# Reading a minibinder interface, edit by edit

The target is a Ty3 transposon capsid-like protein domain-containing protein from Phytophthora, possibly a single domain of it: MLTNAQLRAEIDRLNQAMAERTRAPTNLPKFTGKRGEDVREWLFQIENACRINGIQIEDASARLPGIAGSAMEKPASGWFLHWSSTTRSEEHTWGIFREHVLQHFEASNYQAVLREKLQRLK

The starting binder is a 75-residue minibinder: SQEAKELMMRLVGYIRRAMEKGDDGFASNILSTLNVIYQSYEQGDAADAIKRAKVLLKIVEKMVAEDEAEEAANN

Co-folded model of the target and the binder:
Amino acid sequence: MLTNAQLRAEIDRLNQAMAERTRAPTNLPKFTGKRGEDVREWLFQIENACRINGIQIEDASARLPGIAGSAMEKPASGWFLHWSSTTRSEEHTWGIFREHVLQHFEASNYQAVLREKLQRLK
Amino acid sequence: SQEAKELMMRLVGYIRRAMEKGDDGFASNILSTLNVIYQSYEQGDAADAIKRAKVLLKIVEKMVAEDEAEEAANN
């Protein structure tokens, strides 16, 4: 019978092994998707962190969505889980991820800003 | 729930297979999603973890099957 401790240990081992294999960047800029966070600036900073660590920025990259997703926190991490679980595997690429992130978080923030501006018009 | 744990361990297996083949991008994508699924499970929402693990397994199984068919065609 598989225990919770056994499952956690396997996942921890994978996270450690993957970090060693990929030399994935640490201390990535975090993104929560809350009001006031600039998703375009965040994506730019993720790309910069990757470049500094020798990771090429290509739209076809299957690696970059996971790196960026690791830097997402609540509530944006919930969006990443949904996207990652529902998007076709051949579409798990940087270009498609970036497009969908912008579509979701940029539009959401824009509408909040517009509502605030409309409320101020009298 | 034993079902949630079994599904997540199947995903662990696919991650290890991808790493052995050098598909670090594929492995990293699965692992990032598994981390979020496990977070939901750890917080007590096993039903959510089961639902999402099943969806991810379908995607991964399709990708692996396509890779195996391509390898067979090239030999």
């Amino acid at each position: 019978m598989l225990t919770n401790a056994q499952l956690r240990a396997e996942i921890d081992r994978l996270n450690q092994a993957m970090a060693e294999r990929t030399r994935a960047p640490t201390n990535l800029p975090k993104f929560t998707g809350k009001r006031g966070e600039d998703v375009r600036e965040w994506l730019f900073q993720i790309e910069n962190a990757c470049r500094i660590n020798g990771i090429q920025i290509e739209d076809a990259s299957a690696r970059l969505p996971g790196i960026a997703g690791s830097a997402m926190e609540k509530p944006a991490s919930g969006w990443f889980l949904h996207w990652s679980s529902t998007t076709r595997s051949e579409e798990h690429t940087w270009g498609i991820f970036r497009e969908h992130v912008l579509q979701h978080f940029e539009a959401s923030n824009y509408q909040a800003v517009l509502r605030e501006k409309l409320q101020r018009l009298k | 729930s034993q079902e949630a744990k079994e599904l997540m361990m199947r995903l662990v297996g696919y991650i290890r297979r991808a790493m052995e083949k050098g598909d670090d991008g594929f492995a990293s994508n699965i692992l990032s999603t598994l981390n979020v699924i496990y977070q939901s499970y750890e917080q007590g929402d096993a039903a959510d973890a089961i639902k999402r693990a099943k969806v991810l397994l379908k995607i991964v199984e399709k990708m692996v099957a396509e890779d195996e068919a391509e390898e067979a065609a090239n030999n």

The site has two parts. Along the target's first helix, L7, I11, L14 and M18 form a hydrophobic stripe, bordered by charged R8, E10 and R21, that meets binder helices 1 and 2. A second target surface, including G66, F80, L81 and S85, meets binder helices 2 and 3.

All structures and binding effects here are computed predictions, not laboratory measurements. Each mutant is compared with the parent, the best design up to that point.

## 1. Mutant L31M

Problem: Binder L31, in helix 2, lies against target L14, N15 and M18. What does L31M do to affinity?

Solution: Nothing meaningful; predicted affinity holds steady, and the parent stays. Methionine still covers target L14 and M18, though not N15, suggesting that either hydrophobic side chain suits this part of the stripe.

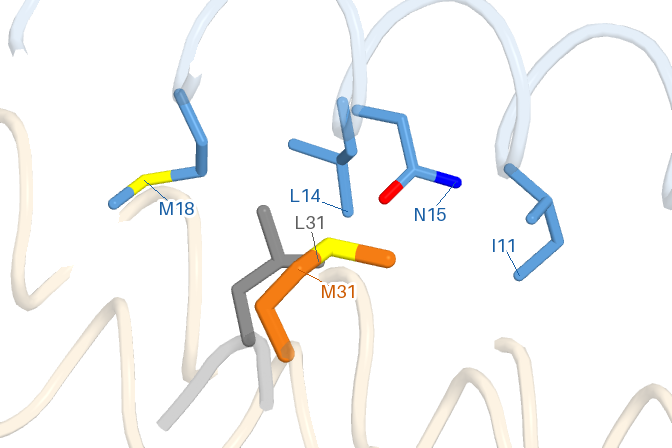
L31M, with the old side chain gray, the new one orange, and target I11, L14, N15 and M18 blue. Dashes in these pictures mark polar contacts in a single prediction; the discussion ignores those that don't recur across predictions.

## 2. Mutant N29A

Problem: Binder N29, in helix 2, hydrogen-bonds to the backbone of target G66. Is binding preserved, improved, or reduced following N29A?

Solution: Preserved, in the prediction, and the parent keeps N29. Alanine makes no lasting target contact, and the binder shifts position. The hydrogen bond appears dispensable, or the shift makes up for it.

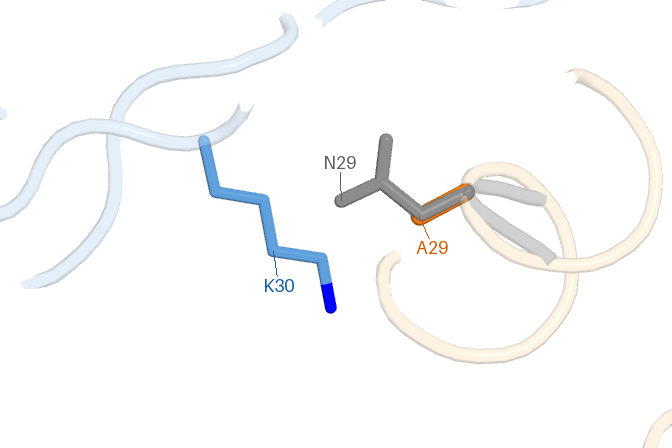
N29A with target K30, the old binder overlaid on the new pose.

## 3. Mutant R52Y

Problem: Binder R52, in helix 3, rests against target L81. What consequence does R52Y have for binding?

Solution: Predicted binding becomes stronger, and this mutant becomes the parent. Tyrosine also rests on target L81, while binder V36 gains contact with target F80 and binder D45 forms a salt bridge with target K74. An aromatic ring probably suits the leucine better than a flexible, charged chain, though the gains elsewhere may contribute.

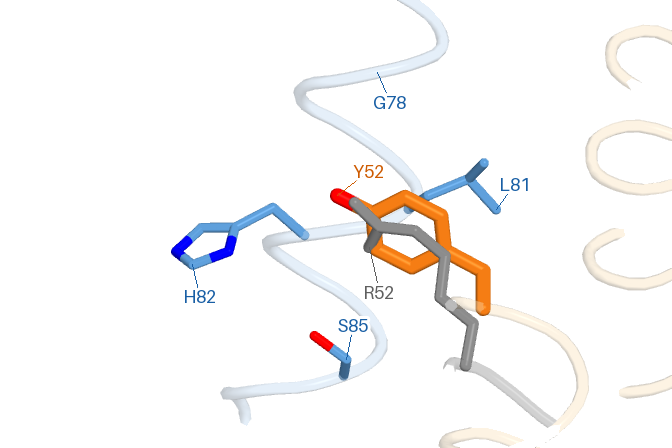
R52Y with target G78, L81, H82 and S85.

## 4. Mutant A27V

Problem: Binder A27, in helix 2, only grazes target M18. True or false: A27V would boost affinity.

Solution: False; predicted affinity goes down, so A27 stays. Valine does pack against target M18, but binder S28 loses its contact there. The branched side chain may crowd its neighbour, at a cost that new hydrogen bonds elsewhere do not repay.

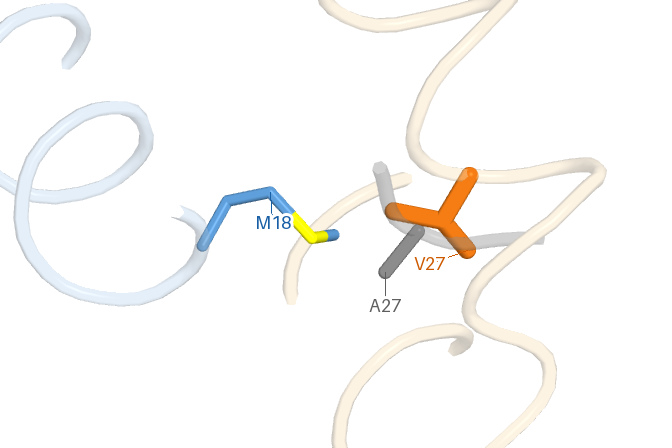
A27V with target M18.

## 5. Mutant E6D

Problem: Binder E6, in helix 1, brushes target L2. What does E6D do to affinity?

Solution: Computed affinity stays about level, and the parent stands. Aspartate keeps the charge and the glancing contact. A few contacts change elsewhere, but this position seems to contribute little directly.

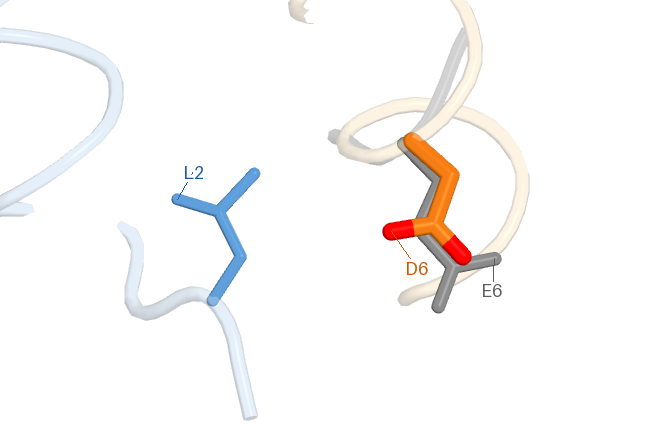
E6D with target L2.

## 6. Mutant Q2R

Problem: Binder Q2, at the start of helix 1, touches target M1 and hydrogen-bonds to the backbone of target L2. Is binding preserved, improved, or reduced following Q2R?

Solution: Predicted binding is preserved, and Q2 remains in the parent. Arginine finds no stable partner, and binder K5 loses its hydrogen bond to target N4. These bonds near the chain ends probably add little, since water can readily replace them.

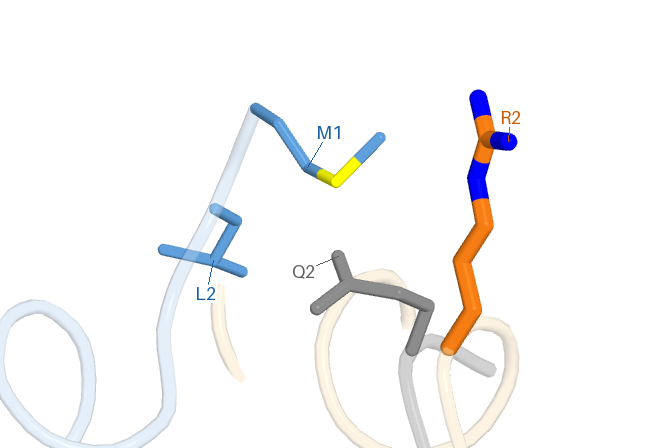
Q2R with target M1 and L2.

## 7. Mutant I15M

Problem: Binder I15, in helix 1, sits against target L14. What consequence does I15M have for binding?

Solution: Modelled binding becomes weaker, and the edit is dropped. Methionine reaches target M18 as well as L14, but the losses include binder S28's contact with target M18 and binder E42's salt bridge with target R8. The longer chain may disturb a fit that isoleucine supports.

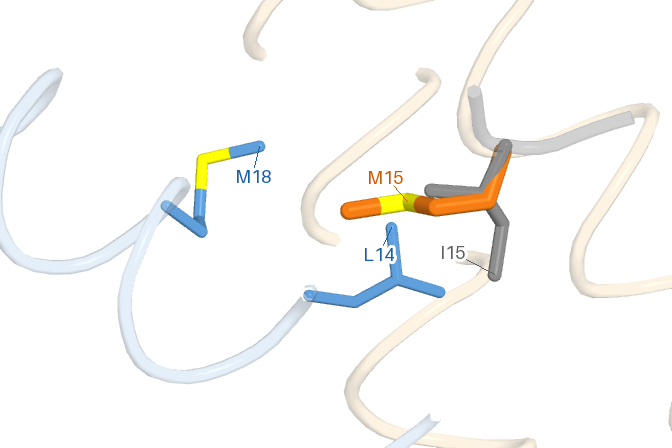
I15M with target L14 and M18.

## 8. Mutant Y52V

Problem: Binder Y52 lays its ring against target L81. True or false: Y52V would raise affinity.

Solution: False; predicted affinity falls, and Y52 is kept. Valine has no persistent contact with the target, and the salt bridge from binder D45 to target K74 disappears. Both arginine and tyrosine reach target L81, so hydrophobic character without length is apparently not enough.

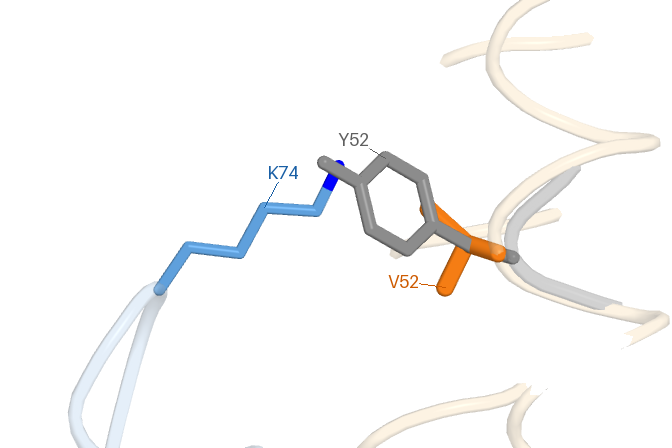
Y52V with target K74, the old binder overlaid on the new pose.

## 9. Mutant L34W

Problem: Binder L34, in helix 2, contacts target I11. What does L34W do to affinity?

Solution: It lowers the predicted affinity, so L34 stays. Tryptophan spans target L7 and I11, and hydrogen bonds rearrange elsewhere. The contacts offer no clear explanation, although the large ring may fit awkwardly between the helices.

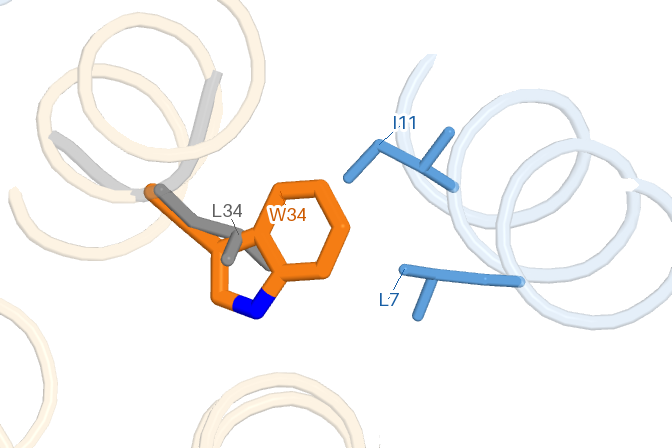
L34W with target L7 and I11.

## 10. Mutant D45Q

Problem: Binder D45, in the loop between helices 2 and 3, forms a salt bridge with target K74. Does D45Q preserve, improve, or reduce binding?

Solution: Computed binding is reduced, and the parent keeps D45. Neutral glutamine only skims target K74. Losing the attraction between opposite charges is the likely cost.

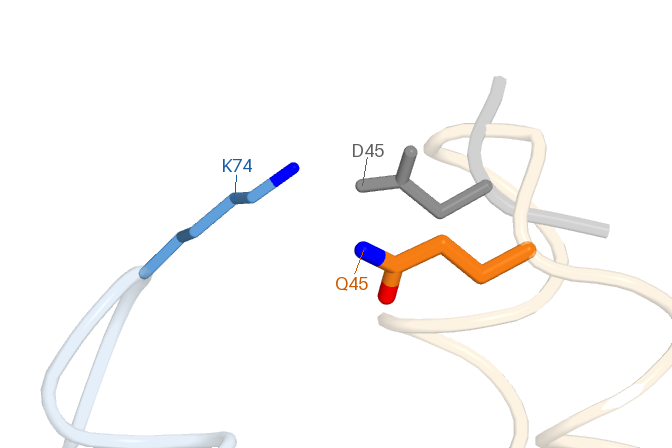
D45Q with target K74.

## 11. Mutant Q39K

Problem: Binder Q39, in helix 2, makes only faint contact with target M72, E73, K74 and S77. What consequence does Q39K have for binding?

Solution: Binding is predicted to strengthen, making this mutant the parent. Lysine hydrogen-bonds to the backbone of target S70 and M72, where a helix gives way to a loop. Backbone oxygens at the end of a helix often welcome a positive group. That gain plausibly outweighs the hydrogen bonds that binder N29 and S32 lose to target A62 and G66.

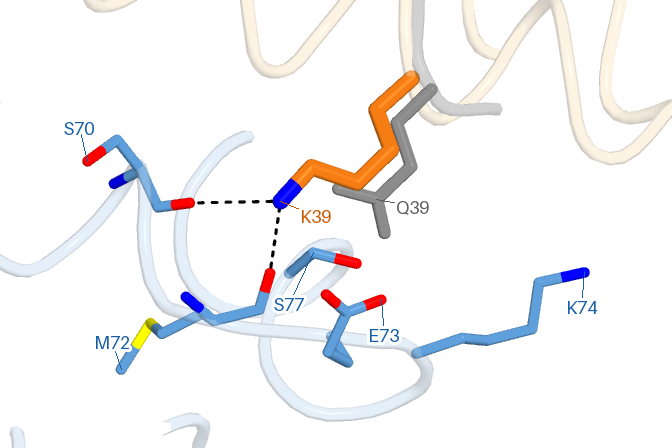
Q39K with target S70, M72, E73, K74 and S77.

## 12. Mutant K39R

Problem: Binder K39 now donates hydrogen bonds to the backbone of target S70 and M72. True or false: K39R would boost affinity.

Solution: True, predicted affinity goes up, and R39 passes into the parent. Arginine has the same backbone partners, while binder L34 loses contact with target I11, so the contacts alone do not explain the gain. Arginine's broad, flat guanidinium group may bridge the oxygens with better geometry.

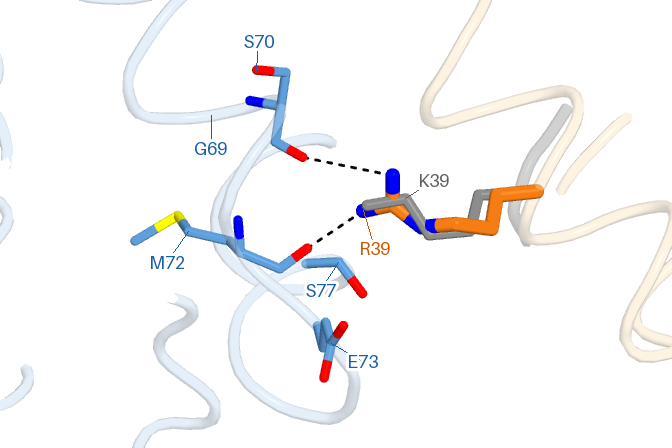
K39R with target G69, S70, M72, E73 and S77.

## 13. Mutant N29M

Problem: In this parent, binder N29 hydrogen-bonds to the backbone of target A62. What does N29M do to affinity?

Solution: It lowers predicted affinity sharply, and N29 stays. Methionine settles against target P65, F80, W83, S84 and H92. However, binder R39 loses its bond to target S70, and binder Y52 loses the contacts it has by now made with target H82 and S85. Since alanine is tolerated in an earlier parent, the likely trouble is added bulk that displaces more useful interactions.

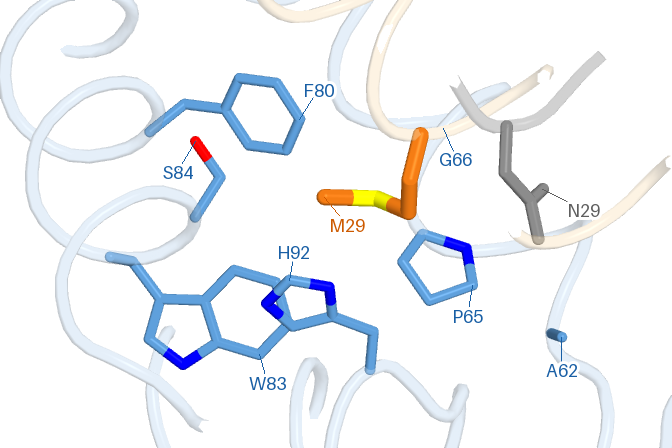
N29M with target A62, P65, G66, F80, W83, S84 and H92.

## 14. Mutant S28V

Problem: Binder S28, in helix 2, nestles against target M18. Is binding preserved, improved, or reduced following S28V?

Solution: Greatly reduced, by prediction, so S28 is retained. Valine also touches target M18, and the otherwise unchanged contacts leave the drop unexplained. The space may be too tight for a branched side chain, or may favor serine's hydroxyl.

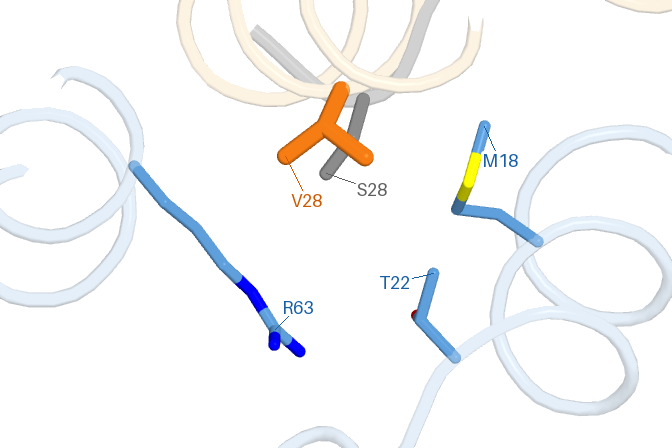
S28V with target M18, T22 and R63.

## 15. Mutant Y41T

Problem: Binder Y41, late in helix 2, hydrogen-bonds to target N4. What follows for binding from Y41T?

Solution: Modelled binding becomes much weaker, and the parent stands. Threonine holds no target contact, and binder K5 also loses its bond to target N4. That K5 bond goes without penalty in Q2R, which points to tyrosine's own reach and bulk as the likely loss.

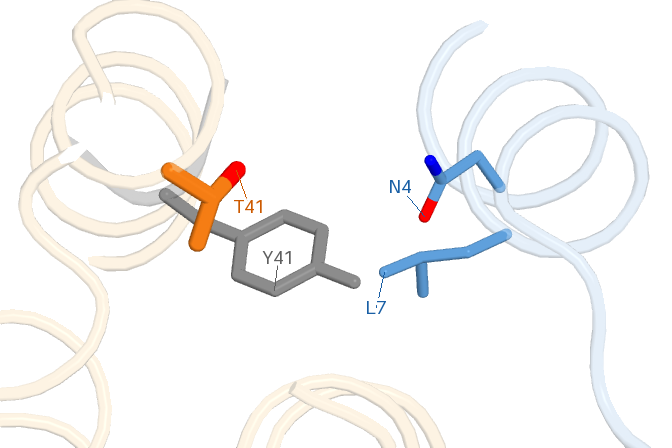
Y41T with target N4 and L7.

## 16. Mutant I37S

Problem: Binder I37, in helix 2, packs against target L81. True or false: I37S would increase affinity.

Solution: False; predicted affinity drops steeply, and I37 stays. Serine hardly reaches target L81, and binder Y52 loses contact with target S85. New hydrogen bonds from binder N29 and S32 to target G66 apparently cannot replace the hydrophobic cover that isoleucine provides.

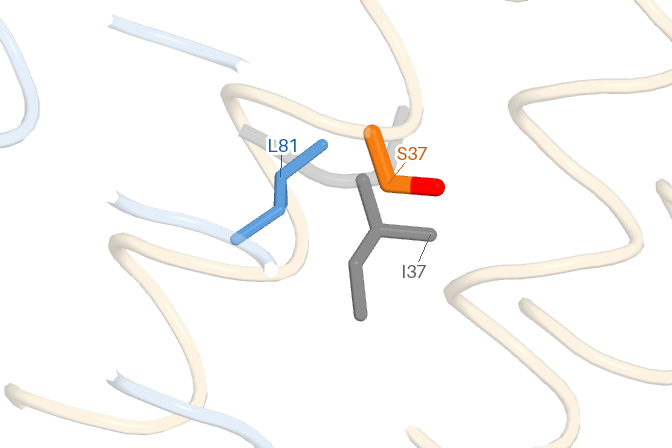
I37S with target L81.

## 17. Mutant D45S

Problem: Binder D45 still pairs its negative charge with target K74. What does D45S do to affinity?

Solution: It greatly lowers computed affinity, and the edit is discarded. Serine makes only marginal contact with target K74. Neutral replacements both longer and shorter than aspartate fare worse, supporting the inference that the charge matters.

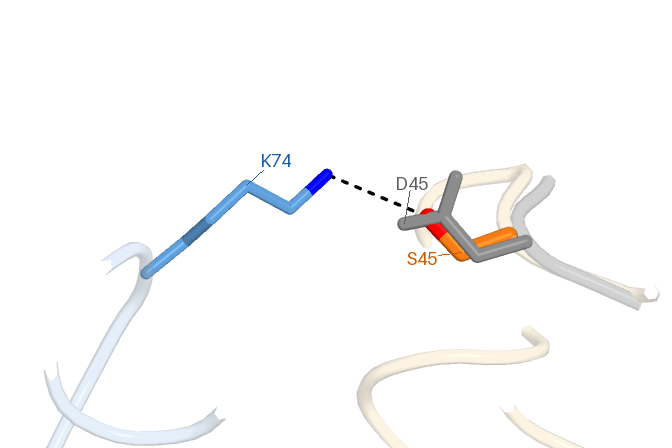
D45S with target K74.

## The resulting design

The best design is mutant 12, which carries Q39R/R52Y relative to the start: SQEAKELMMRLVGYIRRAMEKGDDGFASNILSTLNVIYRSYEQGDAADAIKYAKVLLKIVEKMVAEDEAEEAANN

It is predicted to bind far better than the starting design, and its interface is modelled with confidence.

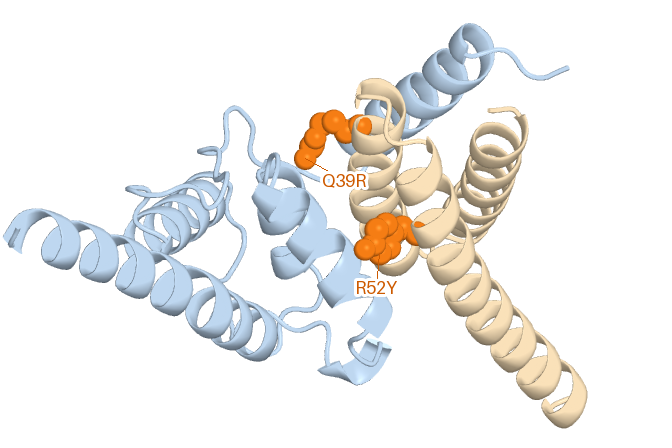
The final complex, with the target pale blue, the binder pale orange, and the Q39R/R52Y side chains as orange spheres.

## What this target wants from a binder

The predictions favor hydrophobic cover along the target's first helix, supplied by binder M8, M9, V12, I15, M19, L31 and Y38. Around it, binder R16, D24 and E42 pair with target E10, R21 and R8 respectively, although no edit tests those positions. Binder Y41 reaches target N4 and is strongly preferred to threonine.

On the second surface, they favor a long, positive hydrogen-bond donor at binder position 39, arginine ahead of lysine, facing the backbone of target S70 and M72. They also favor a negative charge at binder position 45 for target K74. Target L81 is best served, among the residues tried, by hydrophobic I37 and aromatic Y52 on the binder.

Binder positions 2, 6 and 31 tolerate the edits tried, and position 29 tolerates alanine. The predictions argue against shortening binder I37, Y41 or Y52, neutralizing D45, swapping I15 for methionine, or adding bulk at 27, 28, 29 or 34. A larger side chain can touch more of this target and still lower predicted affinity, so each new contact has to be weighed against the fit it disturbs.